The target is an MmcQ/YjbR family DNA-binding protein from Phenylobacterium: MVTPDNLRHLALLLPETQEGDDHGKPAFLVGKKIFCTLSEEAAVVRLAAEDQHNLLEDGVIEAIPGYWGRKGWTRVHLPAADEARVKTLPRLAWDGVAPKRIPRP

The starting binder is a nanobody of 116 residues: EVQLVESGGGLVQPGRSLTLSCAASGFSVRTLAMGWYRQAPGKQRELVAAIFAEDIEYADSVKGRFTISRDNAKNSIYLQMNSLRPEDTALYYCAAKDLVDEKSYWGQGTQVTVSS

A model of the two together, with the target as the first chain:
């Protein structure tokens, strides 16, 4: 099981990523754009449409209902999700919102 | 305690403009999905405009006329309503949703009436 602290660490390794905090719920930003938010049992990440489609898993990784899900916002149930899959999510989300000026490895 | 307080409603003539404000407390508007909804008499509540992070959504009926904005320093969202029509008459609600916890919060509403 991936912990929120493990995902926090992975997110902060991404170039120019900053952590915001709102009432004890970490949010991660690059270029002033949020790409990931966390709680003790869940993460919400913004994914490109293809990544979102490929990663959906009922009860574990689900698009947010309605228009936010159509924009790529995806909720992950951390206790149920596969560790290797969850660890890829911060990078995928960051890549979709990071300014083009920031080099992608 | 989360609170949402709407203001700026009123009676205006068709074709005029109005700005609604929603002041939030108990959370940051930066981190929640925020939006404006409206309900006319005898109709279901419907989305008008919503903002989360850098994503914005508008109802088709208001695109090009209404603009949602967010001011993180004032912890507020706004709805600029231009070219108002009688069909825009409704009680307008500010709402917030925490997408991680799936909790929703609603204001009490502010009335907008567009009439000759």

The site offers aromatic surface at Y67, W68 and W73, aliphatic surface at I34, V44 and I64, and positive charge at K25, K33, R46, K71 and R75, along with an acidic pair, D21 and D22. Numbering runs sequentially along each chain and follows no antibody scheme. Every structure and outcome here is computed, with nothing measured.

What happens if we begin in the binder's CDR3, with L to I at position 99? The mutation is predicted to impair binding. Leucine lies against the target's V44, I64 and W68. Isoleucine keeps the first two and adds a backbone hydrogen bond to the target's R75, but leaves W68. Its earlier branching may suit this hydrophobic surface less well, and we keep leucine.

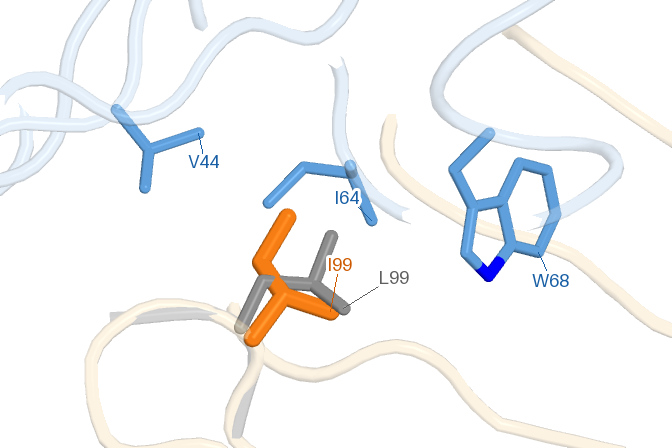
L to I at position 99, with the old side chain in gray, the new in orange, and the target's V44, I64 and W68 in blue. These views use one predicted model apiece and draw its polar contacts as dashes; some don't hold up in repeat predictions, and the text doesn't count them.

What about E to G at position 102, in the same loop? This is predicted to be harmless, though no help. Glycine gives up the contact with the target's R75, and the binder's T31 loses its hydrogen bond to the target's D22. Neither seems essential, and the starting design stands.

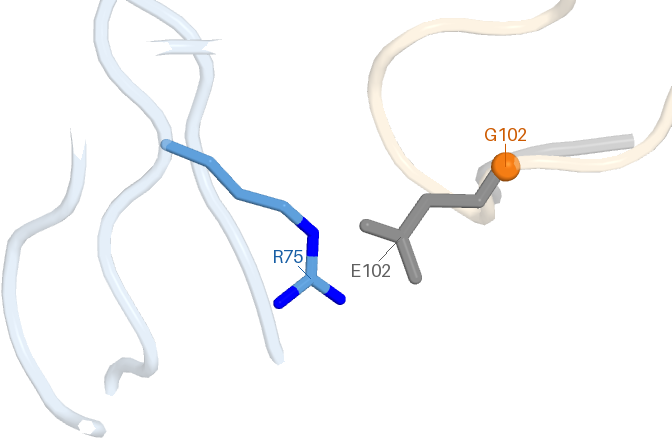
E to G at position 102, beside the target's R75.

How does CDR2 take E to Q at position 57? The modelled interface improves, making this the best design so far. Glutamine still rests on the target's Y67 but has no charge for the salt bridge to K71. Elsewhere, the binder's E54 gains salt bridges to the target's K33 and R46. Y67 gains a hydrogen bond with the backbone of the binder's I56 while parting from framework residues Y37, L47 and A50. The benefit may come from this resettling of the loop.

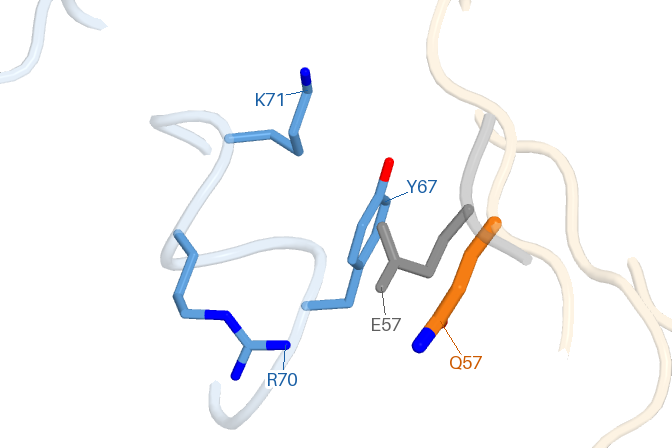
E to Q at position 57, with the target's Y67, R70 and K71.

With Q57 carried forward, what does E to D at position 102 do? Predicted binding is about unchanged, so glutamate stays. The shorter acid only grazes the target's R75, and the binder's E54 loses both new salt bridges, which suggests that they alone do not explain the previous gain.

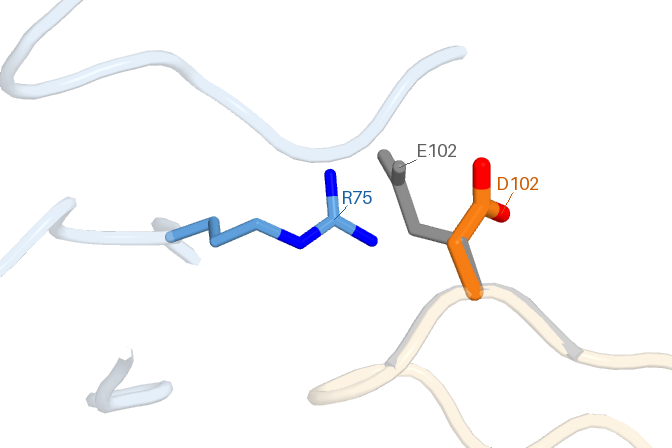
E to D at position 102, near the target's R75.

Suppose we try D to I at position 55, in CDR2? The predicted effect is strongly negative, and the mutation is dropped. Aspartate pairs with the target's R46, hydrogen-bonds to W73, and lies against W68 and K71. With isoleucine, the binder cannot be placed reliably, plausibly because a hydrocarbon side chain can replace neither polar interaction.

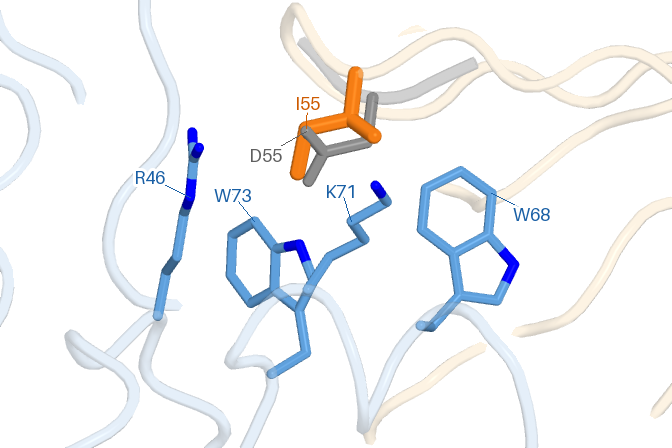
D to I at position 55, among the target's R46, W68, K71 and W73.

What would you expect from T to Y at position 31, in CDR1? It is predicted to boost binding, and it joins the best design so far. Threonine at this stage touches the target's D21, whereas tyrosine spreads over D22, A27 and I34, probably burying more surface. The binder's V100 also shifts from the target's T37 to L38 and A43, while the binder's E54 loses its salt bridge to the target's K33.

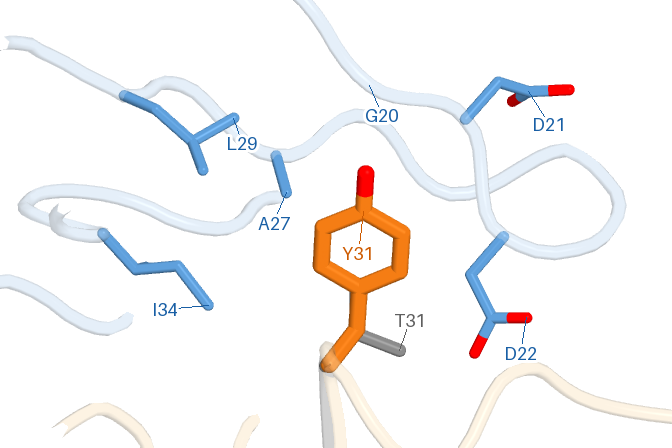
T to Y at position 31, with the target's D21, D22, A27 and I34 among the residues drawn.

And E to G at position 54, in CDR2? This is predicted to diminish binding, so we retain glutamate. Its side chain leans on the target's K33, while glycine makes no lasting contact. The cost could lie in the lost packing or in a more flexible loop.

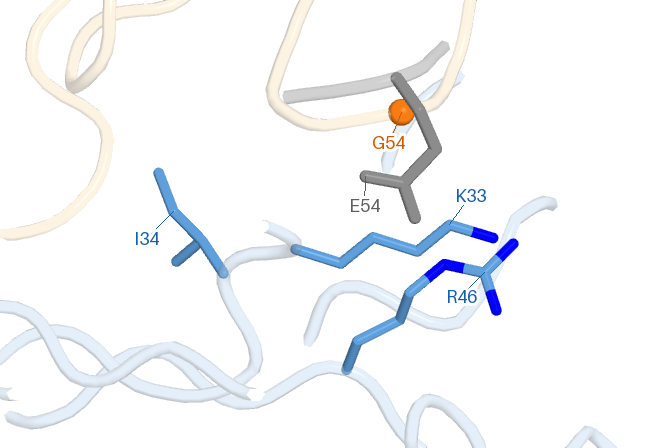
E to G at position 54, with the target's K33, I34 and R46.

What if one round combines S to N at position 28, in CDR1, with D to E at position 98, in CDR3? The predicted effect is neutral, and neither is kept. Asparagine preserves the backbone hydrogen bond to the target's D22 and adds a bond to the backbone of D21. Glutamate preserves the salt bridge to the target's K25 and bonds to H23, but approaches the like charge of D22. The binder's F27 and Y31 gain packing, while its E102 loses a salt bridge to the target's R75. Gains and costs may cancel.

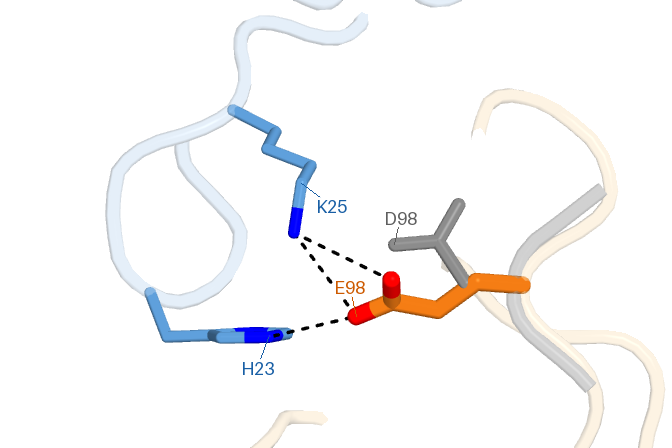
D to E at position 98, with the target's H23 and K25.

How do D to T at position 98 and E to Q at position 102 fare together? The modelled interface deteriorates, and both acids stay. Threonine loses the salt bridge to the target's K25, and glutamine touches the target's R75 without pairing charges. The binder's A33 also leaves the target's W68. Since position 102 has tolerated other mutations, position 98 is the likelier cause, though this round cannot separate them.

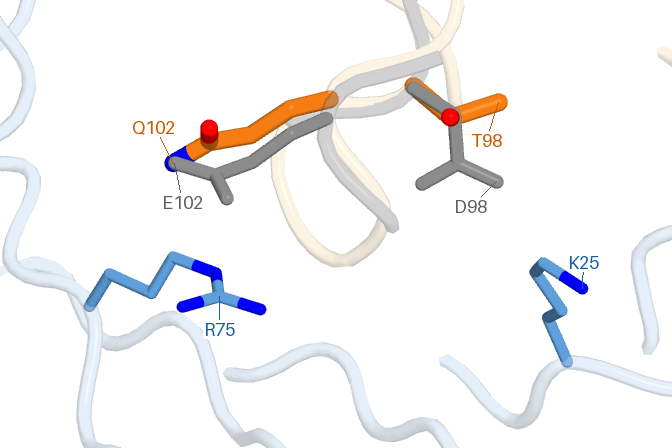
D to T at position 98 and E to Q at position 102, with the target's K25 and R75.

What comes of A to V at position 50, in CDR2? It is predicted to be very harmful, and alanine remains. Both residues contact the target's W68, and the binder's D98 even gains packing against the target's K25, so the contacts do not explain the result. Perhaps there is little room beside the tryptophan.

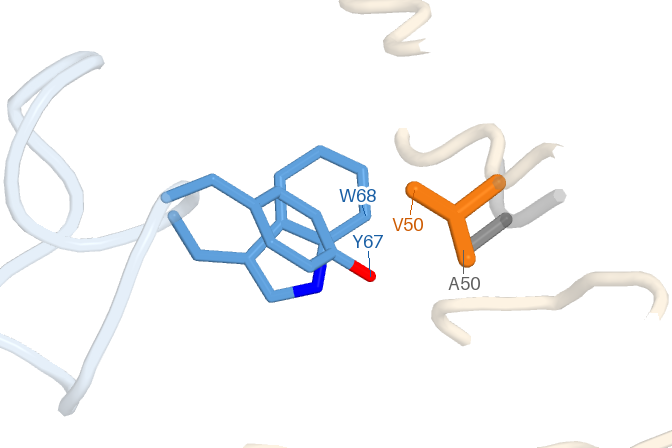
A to V at position 50, beside the target's Y67 and W68.

Where do we land with Y to T at position 31 plus Q to K at position 57? The pair is predicted to impair binding and is set aside. Threonine merely brushes the target's K25 and A27, giving up tyrosine's broad contact, and the binder's V100 slips back to the target's T37. Lysine still meets the target's Y67 but brings positive charge near R70. Losing tyrosine probably hurts, given its earlier gain, and repulsion may add to that.

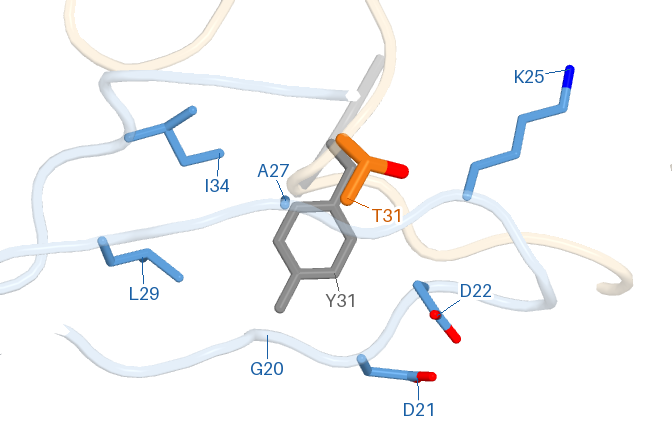
Y to T at position 31, with target residues including D22, K25, A27 and I34.

What does L to I at position 99 do now that the binder carries Y31 and Q57? The predicted effect is again negative, so leucine stays. The residue trades the target's I64 and W68 for V44 and a backbone hydrogen bond to R75. Its neighbour V100 leaves the target's L38, A42 and A43 for T37. The same outcome in two settings suggests that leucine's shape matters.

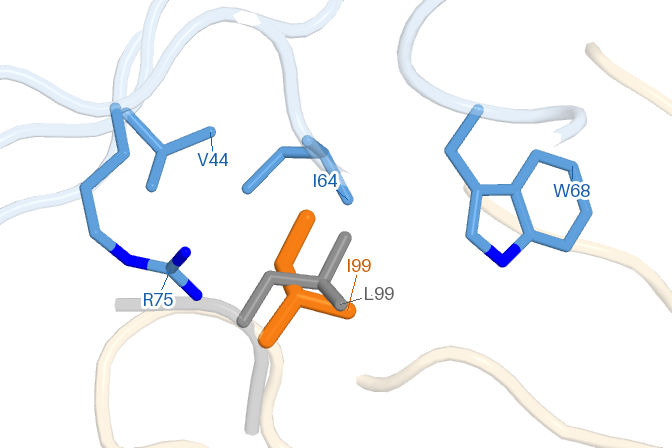
L to I at position 99, with the target's V44, I64, W68 and R75.

What about F to V at position 52, in CDR2? The modelled interface deteriorates sharply, and valine is discarded. Phenylalanine sits against the target's W68 and W73, whereas the mutant finds no dependable binding position. A small branched side chain probably cannot span both tryptophans.

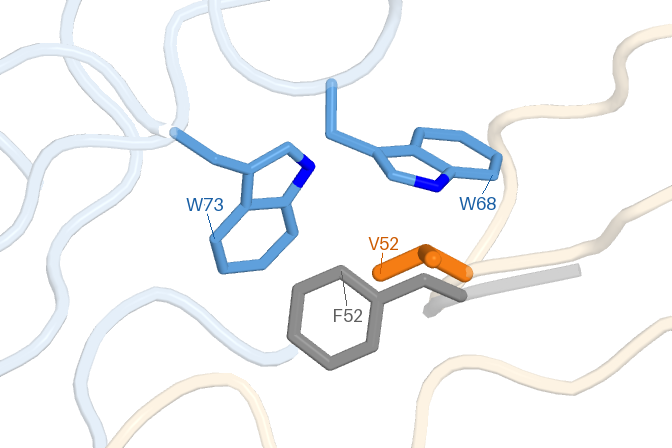
F to V at position 52, with the target's W68 and W73.

Suppose A to K at position 53, in CDR2, comes with V to L at position 100, in CDR3? Together they are predicted to diminish binding greatly, and neither goes forward. Alanine touches the target's W73, while valine nestles among the target's L38, S39, A42, A43 and V44, its backbone bonded to R75. The mutant complex is too uncertain to read. Either larger residue might crowd its site, or lysine might be repelled by this basic surface.

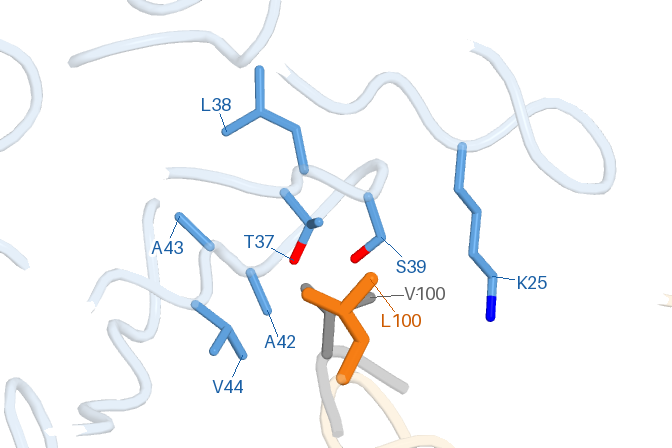
V to L at position 100, with target residues including L38, S39, A42, A43 and V44.

How about F to Y at position 52 with V to T at position 100? This pair is predicted to improve binding, and both enter the best design so far. Tyrosine retains the contacts with the target's W68 and W73. Threonine keeps the target's S39 and V44 and the backbone bond to R75, exchanging L38, A42 and A43 for T37. The binder's L99 also regains the target's V44. Each mutation adds a hydroxyl while roughly preserving shape, and threonine may suit its polar neighbours, but we cannot credit either alone.

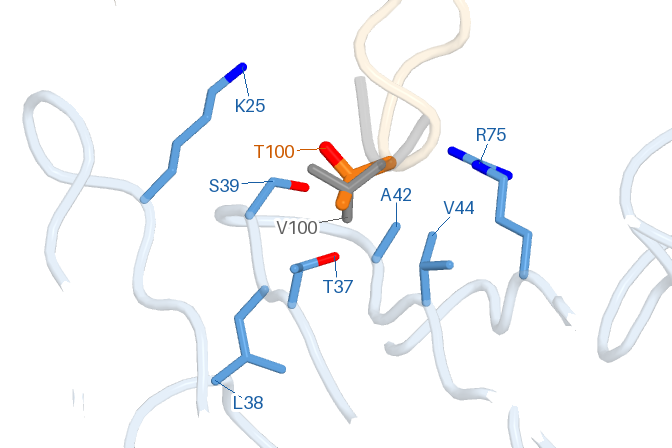
V to T at position 100, with target residues including T37, S39, V44 and R75.

What follows from F to S at position 27, in CDR1? Predicted binding holds about level, so phenylalanine is retained. Its ring only skims the target's D22 and H23, while serine hydrogen-bonds to D22. The binder's L99 loses touch with the target's W68, so that contact alone may not explain the preference for leucine.

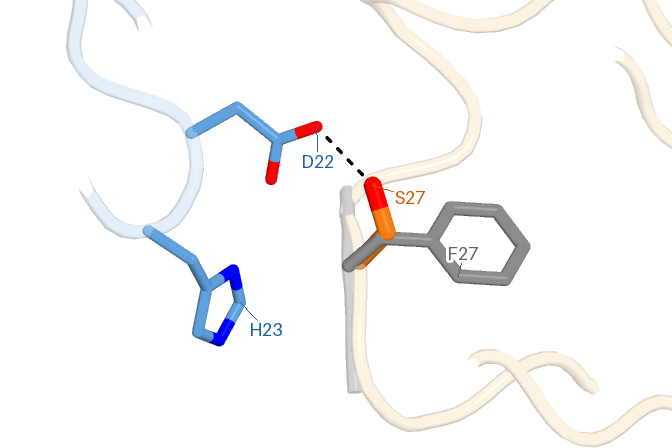
F to S at position 27, near the target's D22 and H23.

And D to Q at position 55? It is predicted to be harmful, and aspartate stays. Glutamine keeps the target's K71 and the hydrogen bond to W73, but loses the R46 salt bridge and the contact with W68, which the binder's L99 also leaves. Preserving part of the polar network may be why it costs less than isoleucine.

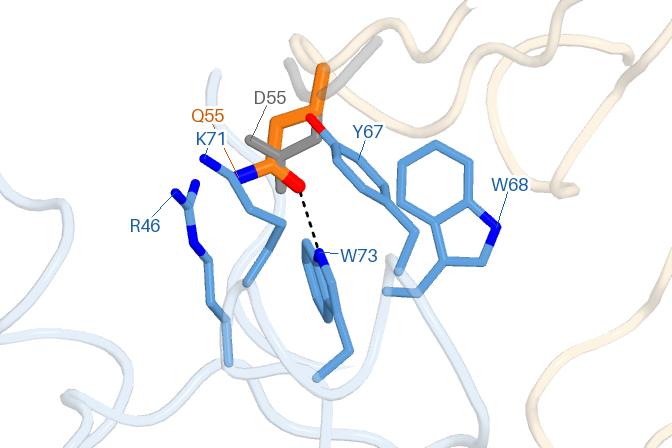
D to Q at position 55, with the target's R46, Y67, W68, K71 and W73.

The best design overall carries T to Y at position 31, F to Y at position 52, E to Q at position 57 and V to T at position 100. Its interface is modelled with confidence, and together these mutations are predicted to improve binding greatly over the start.

Its sequence is: EVQLVESGGGLVQPGRSLTLSCAASGFSVRYLAMGWYRQAPGKQRELVAAIYAEDIQYADSVKGRFTISRDNAKNSIYLQMNSLRPEDTALYYCAAKDLTDEKSYWGQGTQVTVSS

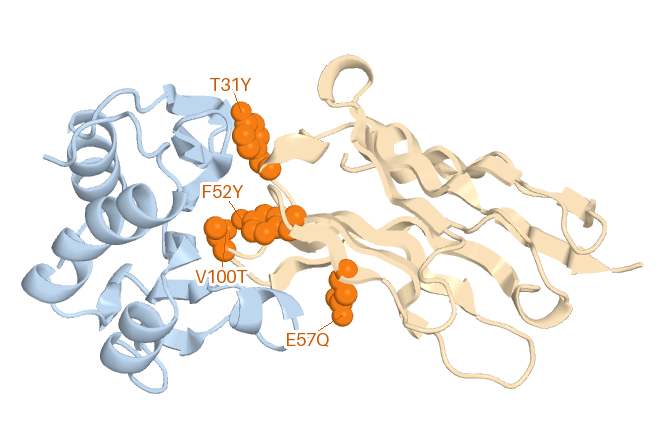
The whole final complex, with the target in pale blue, the binder in pale orange, and side chains that differ from the start as orange spheres.

So what does this target want from a binder? Around its W68 and W73, the predictions favor an aromatic ring at binder position 52, a small alanine at 50, and an aspartate at 55 that also pairs with the target's R46. They favor tyrosine at 31 to cover the target's D22, A27 and I34, neutral glutamine at 57 against its Y67, and glutamate over glycine at 54 beside its K33. In CDR3, they favor leucine at 99 on the hydrophobic patch, a compact residue at 100 (threonine, when paired with tyrosine at 52), and probably an acid at 98, which joins the binder's D101 in pairing with the target's K25. Binder positions 27, 28 and 102 appear more forgiving.

The predictions argue most strongly against valine at 50 or 52, isoleucine at 55, and lysine at 53 combined with leucine at 100. They also disfavor glutamine at 55 and isoleucine at 99, so even a modest change of charge or shape at these positions can cost predicted binding.